Q: The target is effector-associated constant component EACC1 from Pseudonocardiaceae: MDIAVSVNDPALQESLLDWLRGDPELRPAVRKRYAAPKPGELGTIADAIMISVGSGGALTVLASAVKAWVQRPRGKHVVVRVSRGDRVAEIDAERVGSEDIEAILDRVFREDESA

The starting nanobody, numbered sequentially like the target, is: QVQLQESGGGLVQAGGSLRLSCAASGSLDDINFIGWYRQAPGKQRELLASISRSGFTIYADSVKDRFTISRDNAKNTVYLQINSLKPEDTAVYYCNSYIYRGFGSAPDYWGQGTQVTVSS

In silico complex, binder last:
Amino acid sequence: MDIAVSVNDPALQESLLDWLRGDPELRPAVRKRYAAPKPGELGTIADAIMISVGSGGALTVLASAVKAWVQRPRGKHVVVRVSRGDRVAEIDAERVGSEDIEAILDRVFREDESA
Amino acid sequence: QVQLQESGGGLVQAGGSLRLSCAASGSLDDINFIGWYRQAPGKQRELLASISRSGFTIYADSVKDRFTISRDNAKNTVYLQINSLKPEDTAVYYCNSYIYRGFGSAPDYWGQGTQVTVSS
């Protein structure tokens, strides 16, 4: 399954990408996604970080890494957008407690129960 | 341990609005999210929105601009405001509760559902 992550600031998004690539279990699964160039633009702008996950263990590692990155102190307002398919969460680091971050990520990442 | 009762469904004209209610009772302290799903005939149940204990919200991208989830902690009730309704919004709307017990947790309790029908 593919998970998309983006951050409200391009420099913070690159910081998160580097953070995820620092984890040996995540590094081979992490890549940039680029939006098509708009008229008048030169080059490609990364619009998300893509993580390809095949197991529940990898989801746990990803969630822990994102939680840890979100909780780092910064002098800047951080909003992380996480999506899987149609499910989207926007995690505002100033408004979300640490225990809620894991539950939020599980709620976005996990497939629905069989109905 | 947890009981969920939906209300507020009904017949509405396209462009109209409804407010769905999910009243929760029982052992509520452990619930991480109360959320809303819908299921149209012949389709899979889909998540519309969830709200956490601290008020954090998750939305399906397809409805984010028209649906708003909120909660009233004093009444233990979660609301889904559904605006600018279209015929394709016709479905049974279910509320559920979700307790996080580690990754791969499942929603624990479901309500019985409330029908929303949108006429053209």
């Amino acid at each position: 399954m593919d998970i998309a992550v983006s951050v409200n600031d391009p420099a913070l998004q690159e910081s998160l990408l580097d953070w995820l690539r620092g984890d040996p279990e995540l590094r081979p699964a992490v890549r940039k996604r680029y939006a098509a160039p708009k008229p008048g633009e030169l080059g490609t702008i990364a619009d998300a970080i893509m993580i390809s996950v095949g197991s529940g263990g990898a989801l746990t590692v990803l969630a822990s890494a994102v939680k840890a990155w979100v909780q780092r102190p910064r002098g800047k307002h951080v909003v992380v957008r996480v999506s899987r398919g149609d499910r989207v969460a926007e995690i505002d680091a100033e408004r979300v407690g640490s225990e809620d971050i894991e539950a939020i990520l599980d709620r976005v990442f996990r497939e629905d129960e069989s109905a | 341990q947890v009981q969920l009762q939906e209300s507020g469904g009904g017949l509405v004209q396209a462009g109209g609005s409804l407010r769905l209610s999910c009243a929760a009772s029982g052992s509520l302290d452990d619930i991480n999210f109360i959320g809303w799903y819908r299921q149209a005939p012949g389709k899979q149940r889909e998540l519309l929105a969830s709200i956490s204990r601290s008020g954090f919200t998750i939305y399906a991208d397809s409805v984010k601009d028209r649906f708003t989830i909120s909660r009233d902690n004093a009444k233990n009730t979660v609301y889904l405001q559904i605006n600018s309704l279209k015929p394709e919004d016709t479905a049974v709307y279910y509320c559920n509760s979700y307790i996080y017990r580690g990754f791969g947790s499942a929603p624990d309790y479901w309500g019985q559902g409330t029908q929303v029908t949108v006429s053209s």

A: All structures here, and all verdicts on whether binding improves, come from computation rather than measurement.

Q: What does Y59H+Y100F+F103I do to the binder?

A: In CDR2, Tyr59 pairs its backbone with target Val88. In CDR3, Tyr100 touches target Glu102, Ala103 and Asp106, and Phe103 meets target Thr60, Ala63, Leu105 and Asp106. The modelled interaction gets much stronger, making this variant the incumbent, the design to build on. His59 and Phe100 keep the old contacts, Ile103 trades target Leu105 for Leu59, and binder Asp108 gains salt bridges to target Arg107 and Arg110. CDR3 may sit better, though no replacement is isolated.

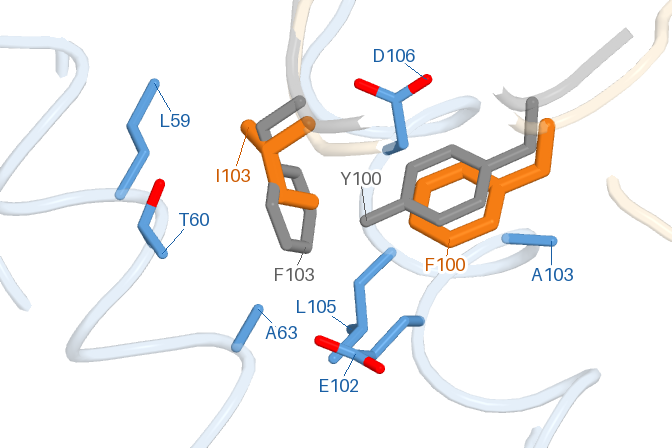
F103I and Y100F near target Leu59, Ala63 and Asp106, with old side chains gray, new ones orange and target residues blue. Here and below, any dashes link polar atoms that lie close in one sampled model; a bond that most other predictions lack is treated as absent in the text.

Q: What about F56H+I58R, in CDR2?

A: Phe56 rests against target Arg95, Val96 and Ile104, and Ile58 against target Ile104, Arg107 and Val108. The variant is a far poorer predicted binder, with no reliable placement. Polar side chains probably suit this largely hydrophobic patch badly.

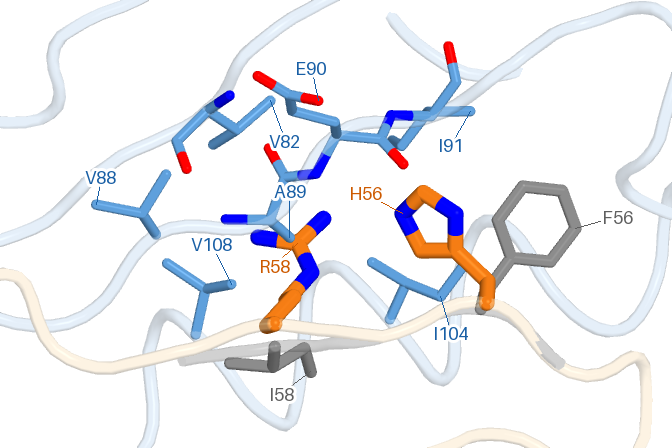
F56H and I58R overlaid on the incumbent's pose, near target Ile104 and Val108.

Q: And S50P+F56Y+I103E+D108S?

A: Ser50 in CDR2 grazes target Arg107, Phe56 covers the hydrophobic patch, Ile103 touches target Leu59 and Asp106, and Asp108 pairs with two target arginines. This comes out far behind in the prediction, without a dependable pose. Lost salt bridges, or glutamate facing target Asp106, could contribute.

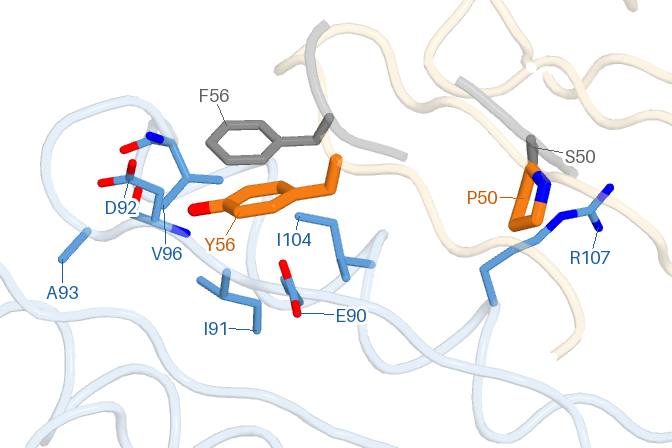
F56Y and S50P on the incumbent's pose, near target Val96, Ile104 and Arg107.

Q: How does N32I+T57R+F100M+I103Q fare?

A: Asn32 in CDR1 touches target Ala103, Thr57 in CDR2 brushes the target's Val88 strand, and Phe100 and Ile103 both meet target Asp106. Predicted affinity drops sharply. The binder's placement is uncertain, so contacts cannot say why.

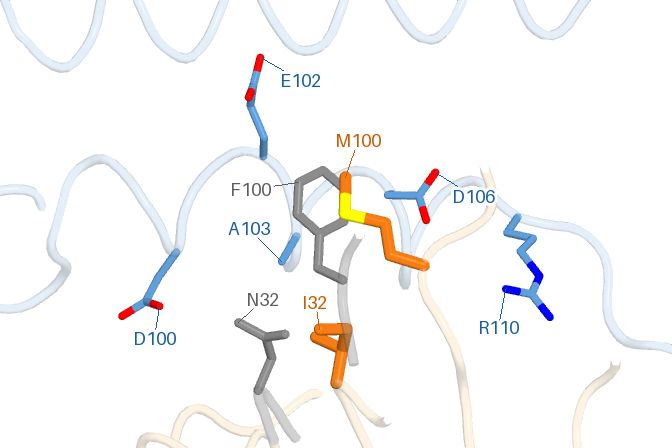
F100M and N32I beside target Asp100, Glu102 and Ala103.

Q: What happens with I58L+I103L+D108Y?

A: Ile58 and Ile103 lie against target helices, while Asp108 bridges to target Arg107 and Arg110. The modelled interaction gets much weaker, and no clear pose emerges. Losing the negative charge may matter, as may leucine's different branching.

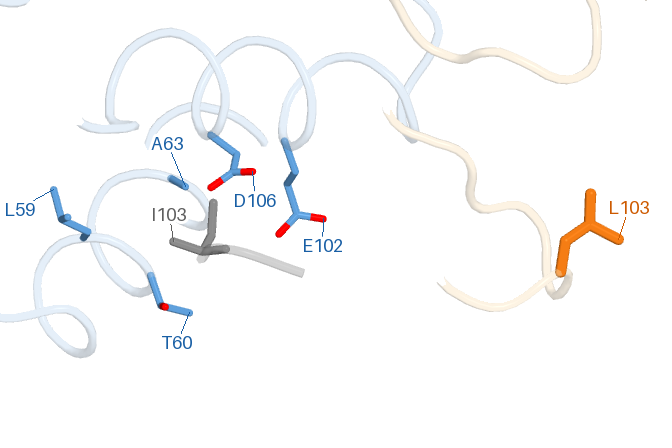
I103L superimposed on the incumbent's pose, near target Leu59, Thr60 and Ala63.

Q: And F33L+S54N?

A: Phe33 in CDR1 touches target Ala103 and Ile104, and Ser54 in CDR2 hydrogen-bonds to target Asp100. The pair is expected to enhance affinity and is carried forward. Leu33 additionally reaches target Arg107, Asn54 switches to target Arg95, and binder Asn32 now bonds to target Asp100. Either the packing or the rearranged hydrogen bonds could be responsible.

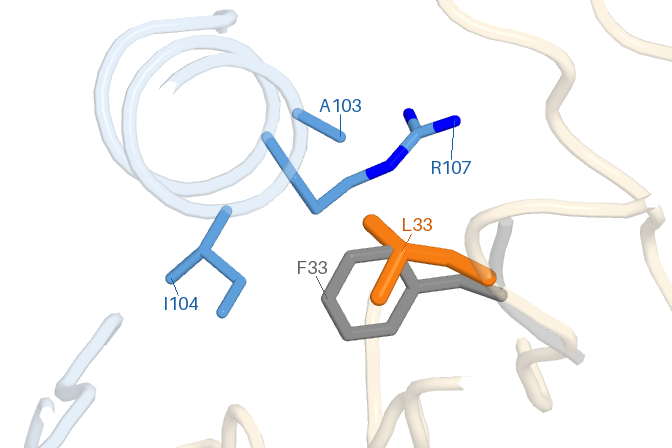
F33L beside target Ala103, Ile104 and Arg107.

Q: What about R53Y+F56G+G104M+D108N?

A: Arg53 in CDR2 forms salt bridges with target Glu99 and Asp100, and Phe56 touches target Asp92, Arg95 and Val96. In CDR3, Gly104's backbone bonds to target Asp106, and Asp108 holds its arginine partners. The variant falls far behind in the prediction, with no trustworthy pose. Removing complementary charges from two loops is a plausible cause.

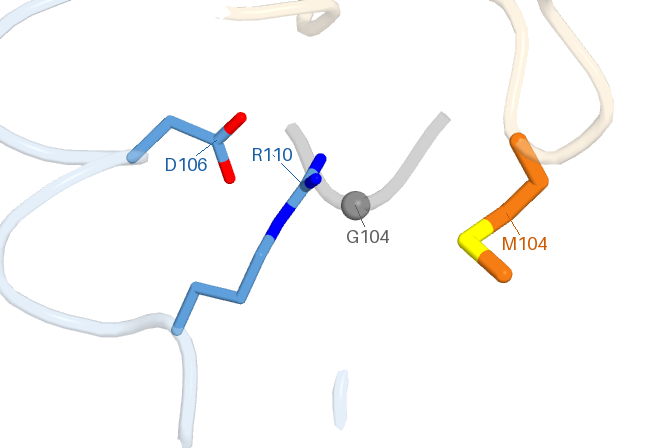
G104M on the incumbent's pose, near target Asp106 and Arg110.

Q: How about R53Y+F100I+I103V?

A: Arg53 pairs with the two target acids, Phe100 lies along the helix at target Ala103, and Ile103 touches target Ala63 and Asp106. This is a much poorer predicted binder that cannot be placed reliably. Lost salt bridges and smaller CDR3 side chains may both hurt.

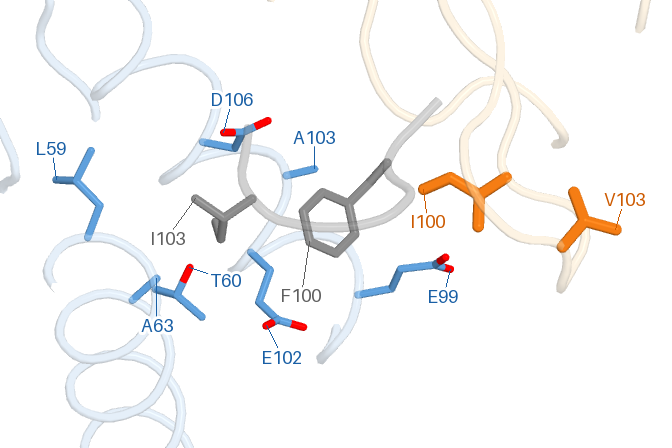
F100I and I103V overlaid on the incumbent's pose, near target Ala63, Ala103 and Asp106.

Q: What does F56T+A106S do?

A: Phe56 leans on target Asp92, Arg95 and Val96, and the backbone of Ala106 in CDR3 bonds to target Arg110. The modelled interaction gets stronger, giving a new incumbent. Thr56 touches target Ile104 instead, while Ser106 keeps the backbone bond. A compact side chain branched at its beta carbon may fit position 56 better, though serine could contribute.

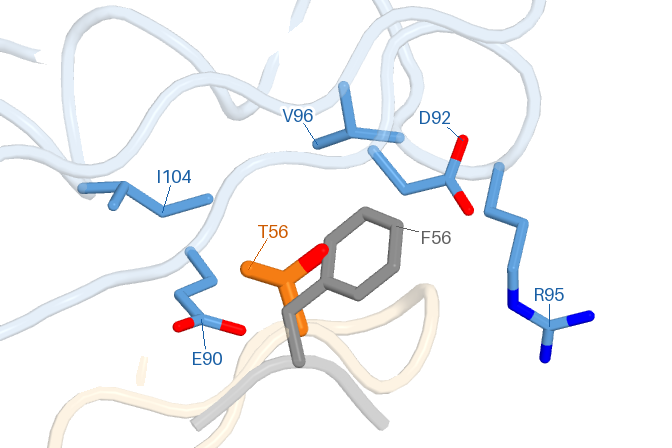
F56T among target Asp92, Arg95, Val96 and Ile104.

Q: And D30S+T56I+H59R+D108E?

A: Asp30 in CDR1 has no steady contact, Thr56 touches target Ile104, His59 pairs with target Val88, and Asp108 with target Arg107 and Arg110. This comes out ahead in the prediction and becomes the incumbent. Ile56 spans target Arg95, Val96 and Ile104, Arg59 keeps the backbone pairing, and Glu108 bridges only to target Arg107. Isoleucine plausibly helps by adding hydrophobic surface while staying beta-branched, but its effect is not isolated.

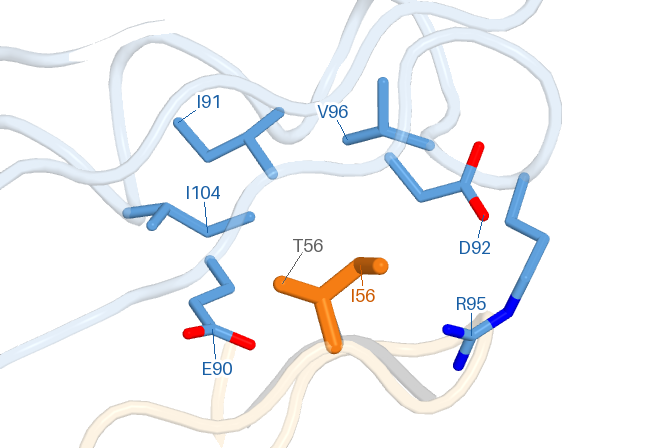
T56I beside target Arg95, Val96 and Ile104.

Q: What comes of N32V+I56Y+I103T?

A: Asn32 hydrogen-bonds to target Glu99 and Asp100, Ile56 covers its patch, and Ile103 touches target Leu59, Thr60, Ala63 and Asp106. The replacements are expected to reduce affinity greatly. Val32 lacks those hydrogen bonds, Tyr56 misses target Ile104, and Thr103 has no lasting contact. Any of these losses could matter.

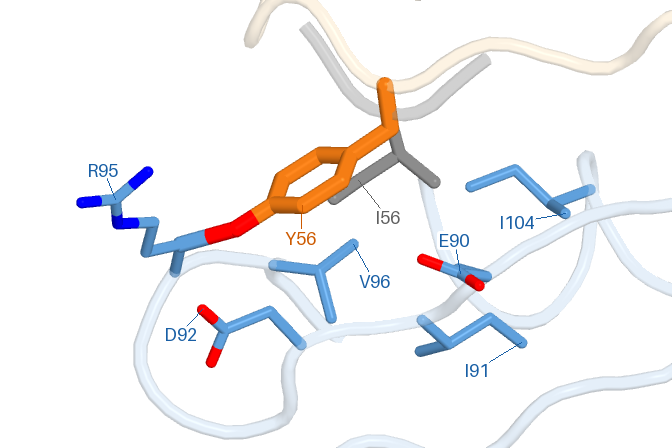
I56Y near target Arg95, Val96 and Ile104.

Q: And N32I+S52Y?

A: Asn32 makes those same hydrogen bonds, and Ser52 in CDR2 sits against target Asp100 and Ile104. Predicted binding is far weaker, with no credible pose. Isoleucine's side chain cannot hydrogen-bond, and tyrosine may be too bulky for serine's space.

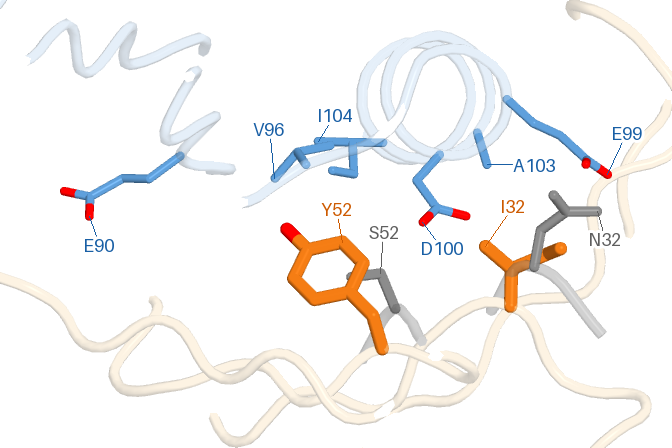
N32I and S52Y near target Glu99, Asp100 and Ile104.

Q: How does I56F+S106A compare?

A: Ile56 contacts target Arg95, Val96 and Ile104, while Ser106 only skims target Asp106. The variant lands far behind in the prediction. Phe56 keeps those partners and adds target Asp92, Ala106's backbone bonds to target Arg110, and binder Asn96 loses its hydrogen bond to target Arg107. The contacts hardly explain so large a drop, but it agrees with the earlier gain from replacing this same pair.

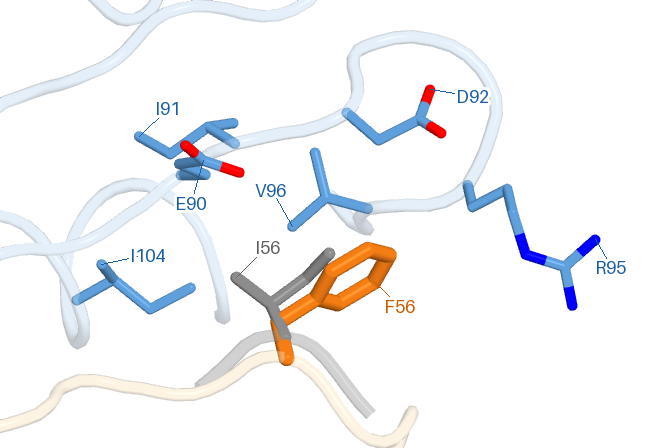
I56F among target Asp92, Arg95, Val96 and Ile104.

Q: What about N54G+I56L+R59Y?

A: Asn54 and Arg59 make backbone hydrogen bonds to target Arg95 and Val88 respectively, and Ile56 covers its patch. The modelled interaction gets much weaker. Gly54 and Leu56 now contact target Asp100, and Tyr59 keeps the pairing, but binder Asn32 and Arg53 lose their bonds to that aspartate. A shifted CDR2 may disturb this polar network.

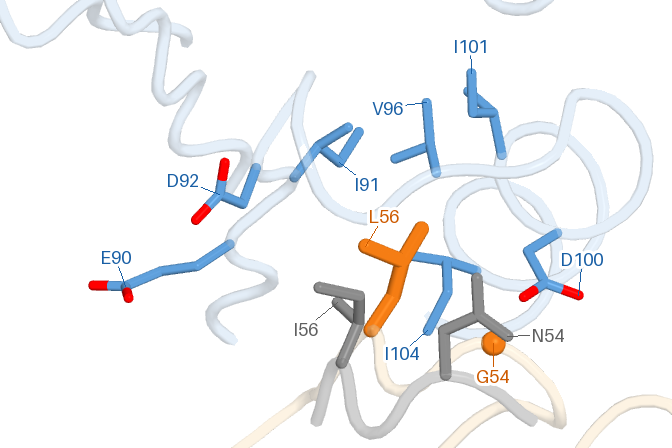
I56L and N54G near target Ile91, Val96, Asp100 and Ile104.

Q: And N54S+N96I+F100Y?

A: Asn54 bonds to target Arg95, Asn96 in CDR3 bonds to target Arg107, and Phe100 touches target Glu102 and Ala103. The result is a far poorer predicted binder of uncertain placement. Depriving target Arg107 of a polar partner is one possible cause.

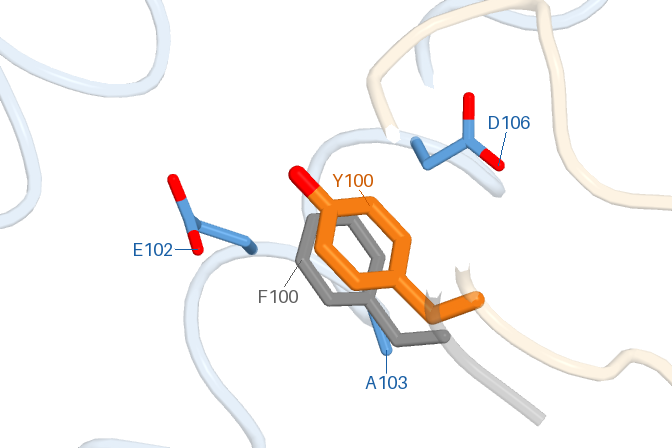
F100Y beside target Glu102, Ala103 and Asp106.

Q: What does N32A+I58L+F100Y do?

A: Asn32 bonds to target Glu99 and Asp100, Ile58 touches target Ile104, Arg107 and Val108, and Phe100 meets target Glu102 and Ala103. This is expected to reduce affinity sharply. Ala32 only grazes target Ala103, Leu58 leaves target Ile104 for the Val88 strand, and Tyr100 adds target Asp106. Binder Arg53 also loses target Asp100, so the added packing apparently cannot offset the lost polar bonds.

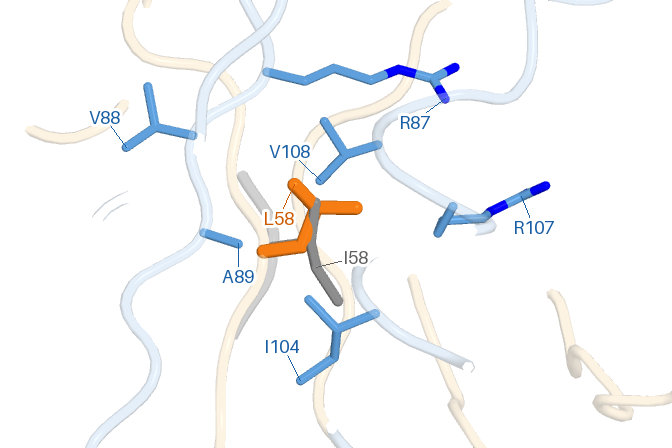
I58L near target Val88, Ile104, Arg107 and Val108.

Q: Which design is best overall?

A: The one carrying F33L+S54N+F56I+Y59R+Y100F+F103I+A106S+D108E, together with D30S, is a far better predicted binder than the start and has a confidently modelled interface: QVQLQESGGGLVQAGGSLRLSCAASGSLDSINLIGWYRQAPGKQRELLASISRNGITIRADSVKDRFTISRDNAKNTVYLQINSLKPEDTAVYYCNSYIFRGIGSSPEYWGQGTQVTVSS

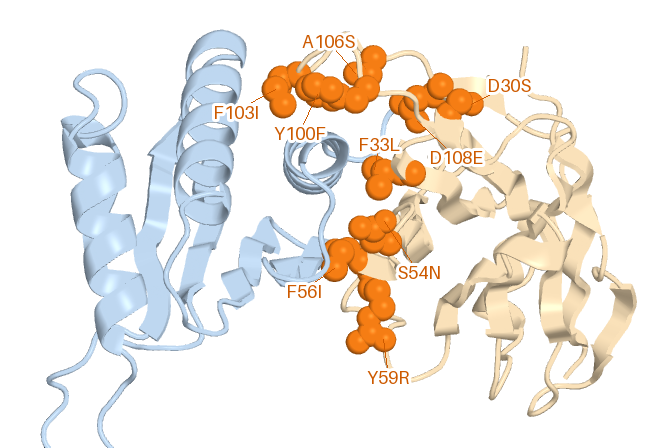
The final complex, with the target pale blue, the binder pale orange and side chains that differ from the start as orange spheres.

Q: What does this target want from a binder?

A: The predictions favor hydrophobic packing along the target helix from Glu99 to Val108, using binder Leu33, Ile56, Ile58, Tyr98 and Phe100, with Ile103 reaching the helix at target Leu59. Polar partners surround that core: binder Asn32 and Arg53 for target Glu99 and Asp100, and binder Asn96 and an acid at 108 for target Arg107. Binder position 59 pairs with target Val88 through its backbone, a bond that survives with tyrosine, histidine or arginine.

They disfavor variants that put nonpolar residues at binder position 32, remove the charge at 53 or 108, or replace isoleucine at 56, 58 or 103, even with leucine. Because every variant combines replacements, these preferences for individual positions remain inferences.